# Shaping a nanobody against an Mrr-like N-terminal domain

The starting design was a nanobody (VHH) modelled against the Mrr-like N-terminal domain-containing protein of a Lactobacillaceae restriction system.

Target sequence: MSGFAKMTTYKKEEFLEKEILNYLQKIHQPATRTQIAEYLVKNTDSIPNDSLKYVTSKKTGREYVPFMNRLSFAITSLRKAQLIDHPKRGTTVLTKLGQDINPDNEKYIHKLVMKGWAKL

Starting nanobody: QVKLEESGGGSVQAGGSLRLSCAASGHIGSRIAMGWFRQVPGKEREGVARILPRFSYTWYADSVRDRFTISQDNAKNTVYLQMNSLKLEDTAIYYCTLLSMRFDGPLIEEEVWGQGTQVTVSS

This is the structural model for those sequences.
Amino acid sequence: MSGFAKMTTYKKEEFLEKEILNYLQKIHQPATRTQIAEYLVKNTDSIPNDSLKYVTSKKTGREYVPFMNRLSFAITSLRKAQLIDHPKRGTTVLTKLGQDINPDNEKYIHKLVMKGWAKL
Amino acid sequence: QVKLEESGGGSVQAGGSLRLSCAASGHIGSRIAMGWFRQVPGKEREGVARILPRFSYTWYADSVRDRFTISQDNAKNTVYLQMNSLKLEDTAIYYCTLLSMRFDGPLIEEEVWGQGTQVTVSS
């Protein structure tokens, strides 16, 4: 089982938050959720190359892509942290803070995400 | 699709203790935050305590800090509020809340509220 697949849900989200920022900082342009997912699966050794295959939910009977669920949570957390924004539905851009942040500063990103979710 | 069941409310003398429980069921998804609000009739609801499991973060209103403790049992999707050294001013309807993200086709971010449980503190 690959390194990403062995991670807990929270570790997967933290890992993806970092990798999404790395990608968006690299391309300097808007990206869709699908573009982000395809890039990360293709270019990240710890993510299995078949991560975009559909599976059937035992709870609901629906087909879904588990990686896309994790990715969507990570994207939402980055928006709560004000590191990204959605100027159009389905499109992700870096904010000024997102452009400037060091993606390797995991403690700082963790703090921003926590503060974004903690707002009452 | 998500339901919150509160229990543990009731009447107690000042200085006493109560423990509230709130169990989430249904299509819970990812529990981003769980917590407790309270409302005295005729007043606005106020936050009491909140827990964010991913971050090991707990928050408490100043009025209950050091007297109330929020905790959780992830296996049971349940959050608890241990209320110690209860005061007359703690009398209120206590509501459990859940902030979740789940998939139902699209990603849904939803804040769910319980129906409330009465806590009455008497002298």

Numbering runs sequentially along each chain rather than by an antibody scheme. All structures and binding outcomes here were computed, not measured.

The nanobody lay across a largely helical surface. Its CDR1 touched the target's Phe73 and Trp117, CDR2 covered the target's stretch from His110 to Leu120, and CDR3 reached from the target's Asn69 to Trp117. Salt bridges flanked this nonpolar core. Each mutant carried substitutions in the template, the best nanobody so far.

## Mutant 1

Arginine was put in place of Ser30, valine in place of Ile32 and tyrosine in place of Phe55. On the target, Ser30 had touched Phe73, Ile32 Trp117, and Phe55 His110, Val113, Met114 and Trp117.

Predicted affinity rose, and this mutant became the template. Arg30 lay against the target's Tyr10 and Phe73 and formed a salt bridge with Glu13, despite the like-charged Arg70 nearby. Val32 kept the target's Trp117, while Tyr55 retained His110 and Met114. Arginine's long reach and charged tip plausibly helped, although the substitutions were not tested separately.

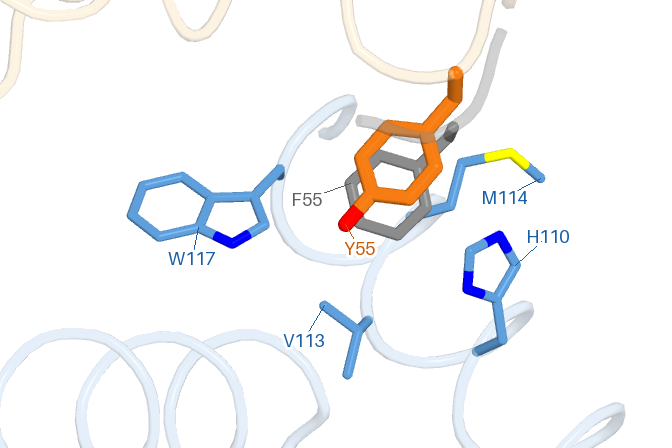
Tyrosine (orange) in place of Phe55 (gray), with the target's His110, Val113, Met114 and Trp117 (blue). These views use one predicted model apiece and draw its polar contacts as dashes; the text goes by what most predictions agree on, which may be fewer bonds.

## Mutant 2

This mutant had proline in place of Leu99, threonine in place of Asp104 and isoleucine in place of Glu109. Leu99 had touched the target's Trp117 and Glu109 had paired with its Lys80, while Asp104 had no stable partner.

It ranked lower and was set aside. Pro99 still met the target's Trp117, Thr104 found no partner, and Ile109 touched the target's Thr76 and Lys80. The lost salt bridge, or proline's constraint on the backbone, may have been responsible.

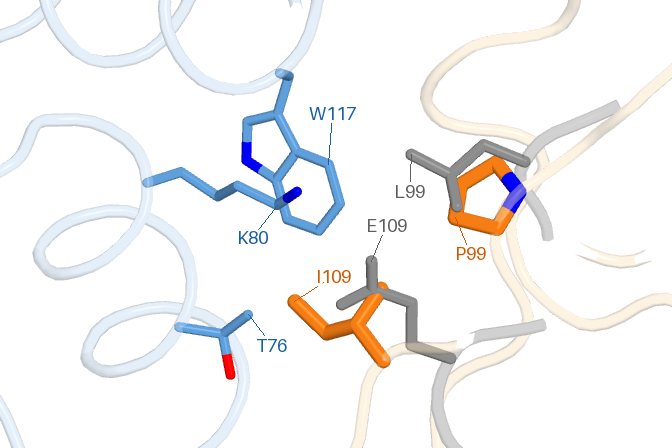
Isoleucine in place of Glu109 and proline in place of Leu99, with the target's Thr76, Lys80 and Trp117.

## Mutant 3

Lysine went in place of Arg30, phenylalanine in place of Leu52 and leucine in place of Phe103. On the target, Arg30 had engaged Tyr10, Glu13 and Phe73; Leu52 had touched Met114, Trp117 and Ala118; and Phe103 had met Asn69 and Phe73.

Predicted affinity fell sharply, and the template stood. The mutant could not be placed reliably on the target, leaving no contacts to explain the loss.

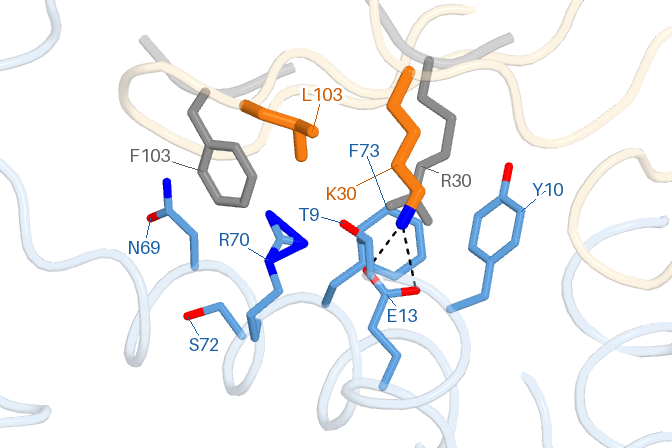
Lysine in place of Arg30 and leucine in place of Phe103, with target residues including Tyr10, Glu13, Asn69 and Phe73.

## Mutant 4

Tryptophan was introduced in place of both Val32, which had touched the target's Trp117, and Glu109, the partner of its Lys80.

The result was a better predicted binder and the new template. Both rings met the target's Phe73 and Trp117, with Trp32 also reaching Tyr10 and Trp109 reaching Thr76. The binder's Arg50 gained a hydrogen bond to the backbone of the target's Trp117. Broader aromatic packing apparently outweighed the salt bridges lost at binder positions 54 and 109.

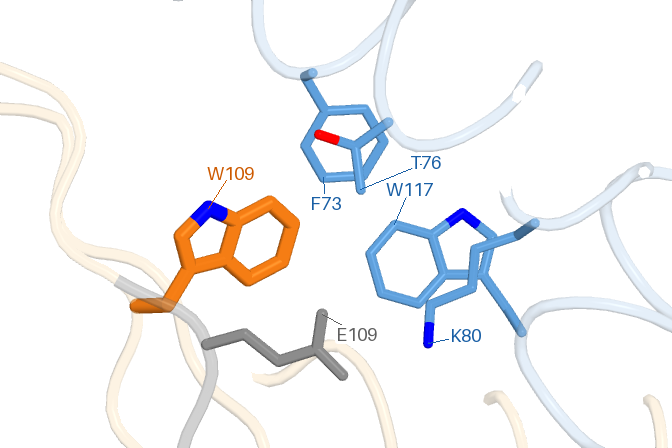
Tryptophan in place of Glu109, with the target's Phe73, Thr76, Lys80 and Trp117.

## Mutant 5

Next came glutamine in place of Arg30, leucine in place of Tyr55 and glutamine in place of Leu99. On the target, Arg30 had engaged Tyr10, Glu13 and Phe73, Tyr55 had covered His110 and Met114, and Leu99 had touched Trp117.

The mutant ranked far lower and was dropped. No dependable binding arrangement emerged, so it was unclear whether losing a charge, a ring or a nonpolar contact mattered most.

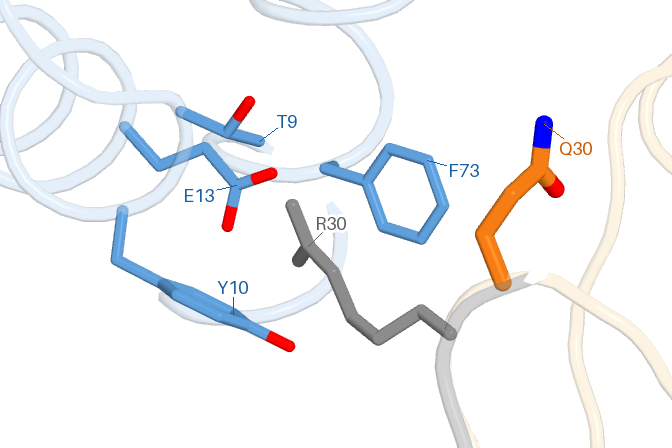
Glutamine in place of Arg30, with the target's Thr9, Tyr10, Glu13 and Phe73.

## Mutant 6

Phenylalanine was put in place of Met101, and glutamate in place of Trp109. Both old residues had touched the target's Phe73, and Trp109 also its Thr76 and Trp117.

Predicted affinity dropped steeply, so the template was kept. Phe101 met the target's Phe73 and Trp117, and Glu109 paired again with Lys80. However, the nanobody shifted, and its Arg30 lost the target's Tyr10, Glu13 and Phe73. The restored salt bridge seemed insufficient compensation.

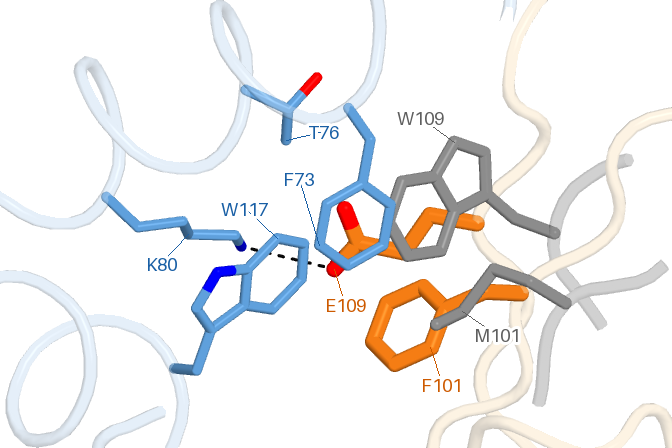
Glutamate in place of Trp109 and phenylalanine in place of Met101, with the target's Phe73, Thr76, Lys80 and Trp117.

## Mutant 7

Proline went in place of both Trp32 and Leu107, with glutamate in place of Trp109. The tryptophans had shared the target's Phe73 and Trp117. Leu107 had touched the target's Ser72 and Asn69, forming a backbone hydrogen bond to the latter.

This much poorer predicted binder was discarded. In a shifted pose, Pro32 kept the target's Phe73 and Trp117, Pro107 touched Arg33 and Ser72, and Glu109 paired with Arg79 and Lys80. Removing both large rings probably hurt, as may the lost bond to Asn69, since proline has no backbone NH to donate.

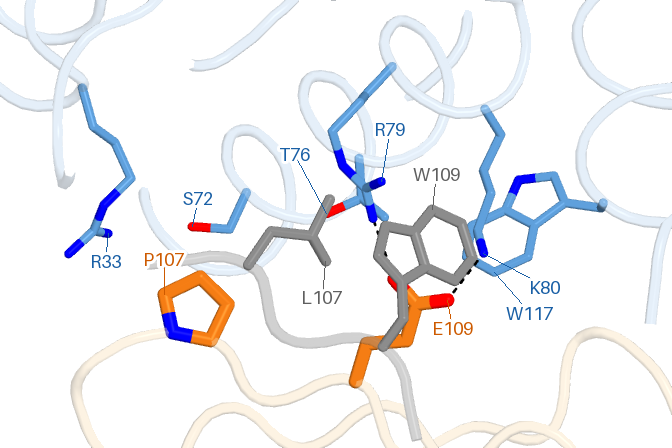
Glutamate in place of Trp109 and proline in place of Leu107, with the old binder overlaid on the new pose near the target's Arg33, Ser72, Arg79 and Lys80.

## Mutant 8

The substitutions were valine in place of Trp32, lysine in place of Arg54 and phenylalanine in place of Met101. On the target, Trp32 had touched Tyr10, Phe73 and Trp117, Arg54 had touched Tyr10, and Met101 Phe73.

The mutant ranked higher and became the template. Val32 and Phe101 both met the target's Phe73 and Trp117, while Lys54 kept Tyr10. The binder's Arg30 gained a hydrogen bond to the target's Thr9, although Trp109 withdrew from the target's Thr76 and Trp117. Phe101 had also appeared in mutant 6, so its value seemed to depend on its neighbours; perhaps the smaller Val32 left it room.

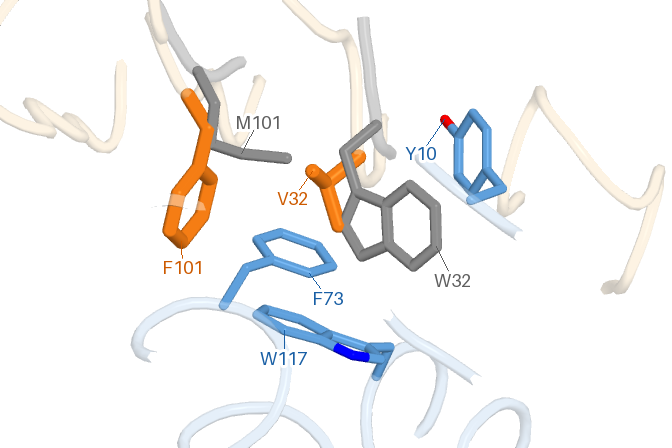
Valine in place of Trp32 and phenylalanine in place of Met101, with the target's Tyr10, Phe73 and Trp117.

## Mutant 9

Alanine was put in place of both Arg50 and Leu107, and phenylalanine in place of Leu99. Arg50 had hydrogen-bonded to the backbone of the target's Trp117 and touched Ala118 and Leu120. Leu99 had met the target's Trp117, and Leu107's backbone had bonded to its Asn69.

Predicted affinity fell a long way, and the template stayed. Ala50 kept only the target's Ala118, and Ala107 merely grazed Asn69. Phe99 added the target's Leu120, which apparently could not offset the lost hydrogen bonds.

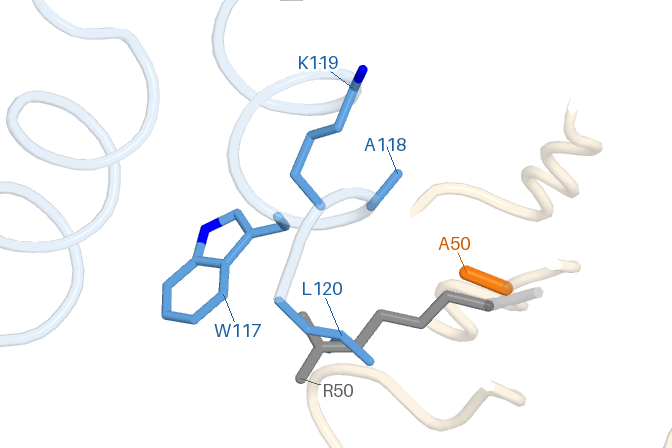
Alanine in place of Arg50, with the target's Trp117, Ala118, Lys119 and Leu120.

## Mutant 10

This mutant carried arginine in place of Leu52 and leucine in place of Tyr57. Both old residues had touched the target's Met114 and Ala118, with Leu52 also on Trp117 and Tyr57 on Lys115.

It ranked well below the template and was rejected. Arg52 kept leucine's partners but brought a charge onto a nonpolar patch, while Leu57 reached only the target's Met114. Either could have been costly.

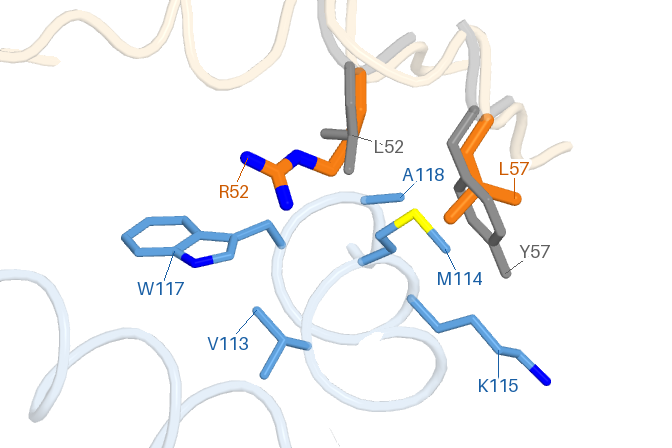
Arginine in place of Leu52 and leucine in place of Tyr57, with target residues including Met114, Lys115, Trp117 and Ala118.

## Mutant 11

Phenylalanine went in place of Tyr57, which had covered the target's Met114, Lys115 and Ala118. Glycine went in place of Pro106, which had rested on the target's Arg62 and Tyr64.

The outcome was a far poorer predicted binder, and the template remained. The pose shifted, Phe57 held only the target's Met114, and Gly106 made no lasting contact. Tyrosine's extra reach and proline's stiffening of CDR3 may both have mattered.

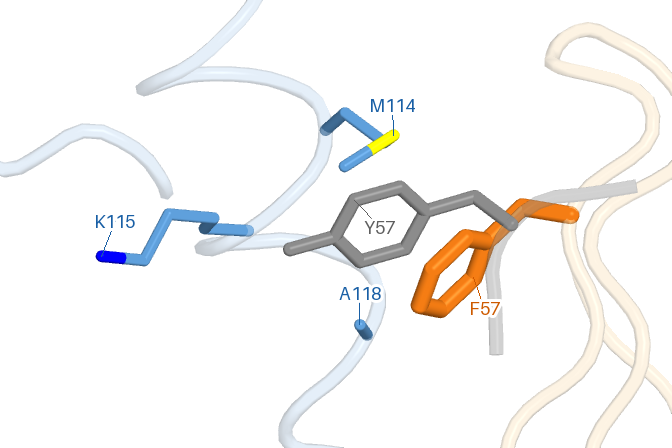
Phenylalanine in place of Tyr57, with the target's Met114, Lys115 and Ala118.

## Mutant 12

Serine was put in place of Arg30, arginine in place of Lys54 and glutamate in place of Pro106. On the target, Arg30 had engaged Thr9, Tyr10, Glu13 and Phe73, Lys54 had touched Tyr10, and Pro106 Arg62 and Tyr64.

Predicted affinity declined greatly, leaving the template unchanged. The nanobody moved, and neither Ser30 nor Glu106 held a partner. Arg54 took over the target's Glu13 and Phe73, suggesting that this salt bridge alone could not sustain the interface.

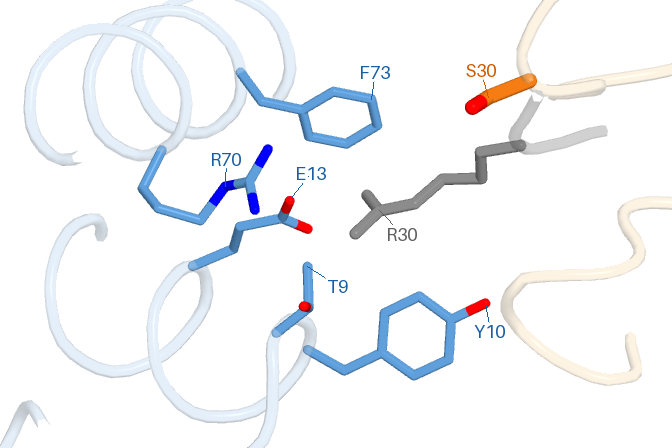
Serine in place of Arg30, with the target's Thr9, Tyr10, Glu13, Arg70 and Phe73.

## Mutant 13

Here isoleucine stood in place of Leu52, asparagine in place of Tyr55 and aspartate in place of Gly105. On the target, Leu52 had touched Met114, Trp117 and Ala118; Tyr55 had covered Tyr10, His110 and Met114; and Gly105's backbone had bonded to Asn69.

The mutant ranked much lower and was not retained. In an altered pose, Ile52 lost the target's Met114, Asn55 kept only Met114, and Asp105 just brushed Asn69 and Phe73. Thinner packing and the missing hydrogen bond were likely contributors.

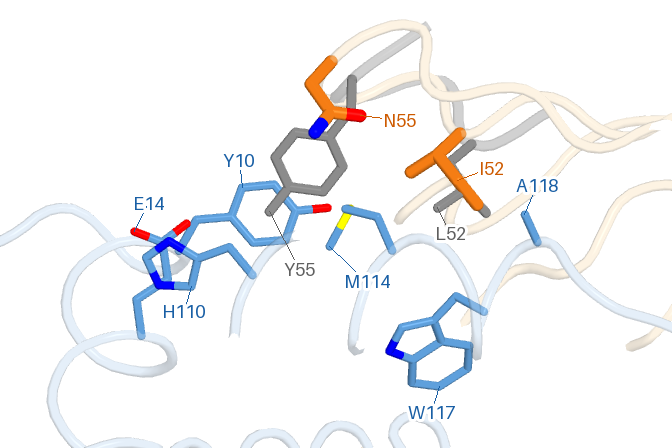
Isoleucine in place of Leu52 and asparagine in place of Tyr55, with target residues including Tyr10, His110, Met114 and Trp117.

## Mutant 14

Threonine went in place of Tyr57, tryptophan in place of Phe103 and isoleucine in place of Asp104. On the target, Tyr57 had covered Met114, Lys115 and Ala118, and Phe103 Asn69, Arg70 and Phe73. Asp104 had touched the target's Lys59 and formed a backbone hydrogen bond to its Ser57.

Predicted affinity fell heavily, and the template held. Thr57 and Trp103 scarcely reached the target, and Ile104 had no steady partner. Threonine was probably too short, and tryptophan perhaps too bulky.

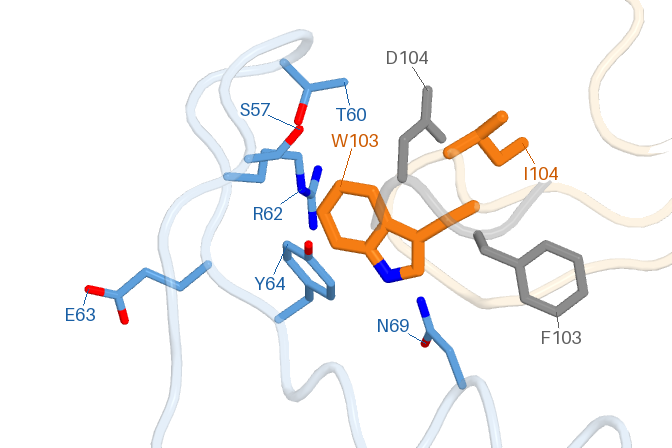
Tryptophan in place of Phe103 and isoleucine in place of Asp104, with the old binder overlaid on the new pose near the target's Ser57, Arg62, Tyr64 and Asn69.

## Mutant 15

Tryptophan was put in place of Tyr55, isoleucine in place of Tyr57 and tyrosine in place of Asp104. The old tyrosines had together covered the target's Tyr10, His110, Met114, Lys115 and Ala118, while Asp104 had met its Ser57 and Lys59.

This was a much poorer predicted binder and was set aside. Its position on the target was too uncertain to reveal a cause.

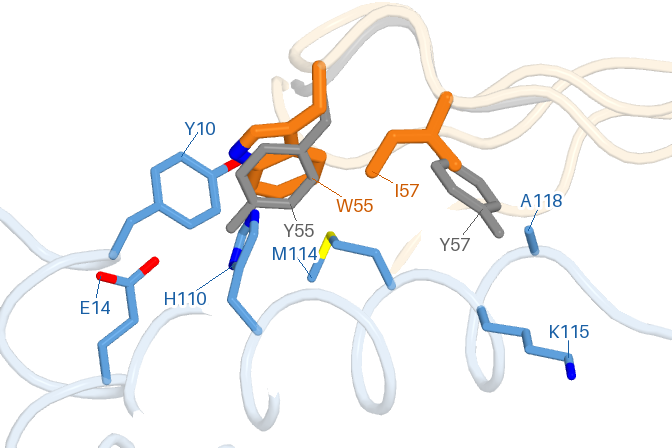
Tryptophan in place of Tyr55 and isoleucine in place of Tyr57, with target residues including Tyr10, His110, Met114 and Lys115.

## The final design

Mutant 8 was the best overall, ranking far above the start with a confidently predicted interface. It differed from the start by Arg30, Val32, Lys54, Tyr55, Phe101 and Trp109.

Final nanobody: QVKLEESGGGSVQAGGSLRLSCAASGHIGRRVAMGWFRQVPGKEREGVARILPKYSYTWYADSVRDRFTISQDNAKNTVYLQMNSLKLEDTAIYYCTLLSFRFDGPLIWEEVWGQGTQVTVSS

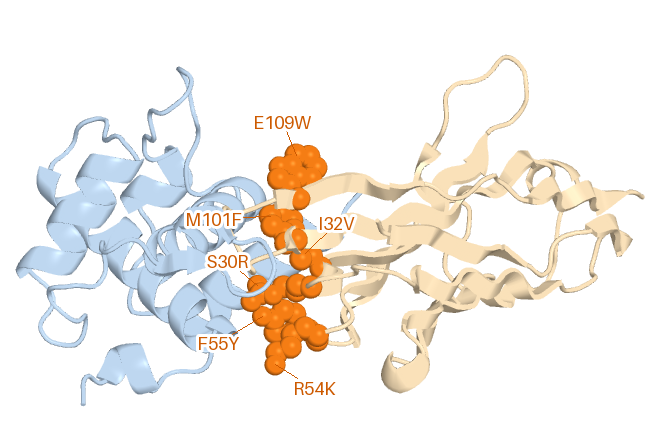
The final complex, with the target pale blue, the binder pale orange and side chains that differ from the start as orange spheres.

## What the target wants from a binder

The predictions favored nonpolar cover for the target's Phe73 and Trp117, supplied by the binder's Val32, Leu99, Phe101 and Phe103. Along the target's Met114 to Leu120, they favored leucine at binder position 52 and aromatic rings at 55, 57 and 59, with tyrosine at 55 and 57.

At the edges, they favored arginine at binder position 30, reaching the target's Thr9, Tyr10 and Glu13, and at 50, bonding to the backbone of the target's Trp117. They also favored keeping the binder's Asp104 to Leu107 intact, with backbone hydrogen bonds to the target's Ser57 and Asn69 and a proline against its Arg62 and Tyr64.

Changes to avoid included shortening either arginine, replacing Tyr57 or Pro106, and putting charge at position 52. Restoring glutamate at 109 also accompanied lower predicted affinity, although Trp109 had no steady contact in the final model. Because substitutions always came in groups, these preferences remain inferences about combinations rather than individual residues.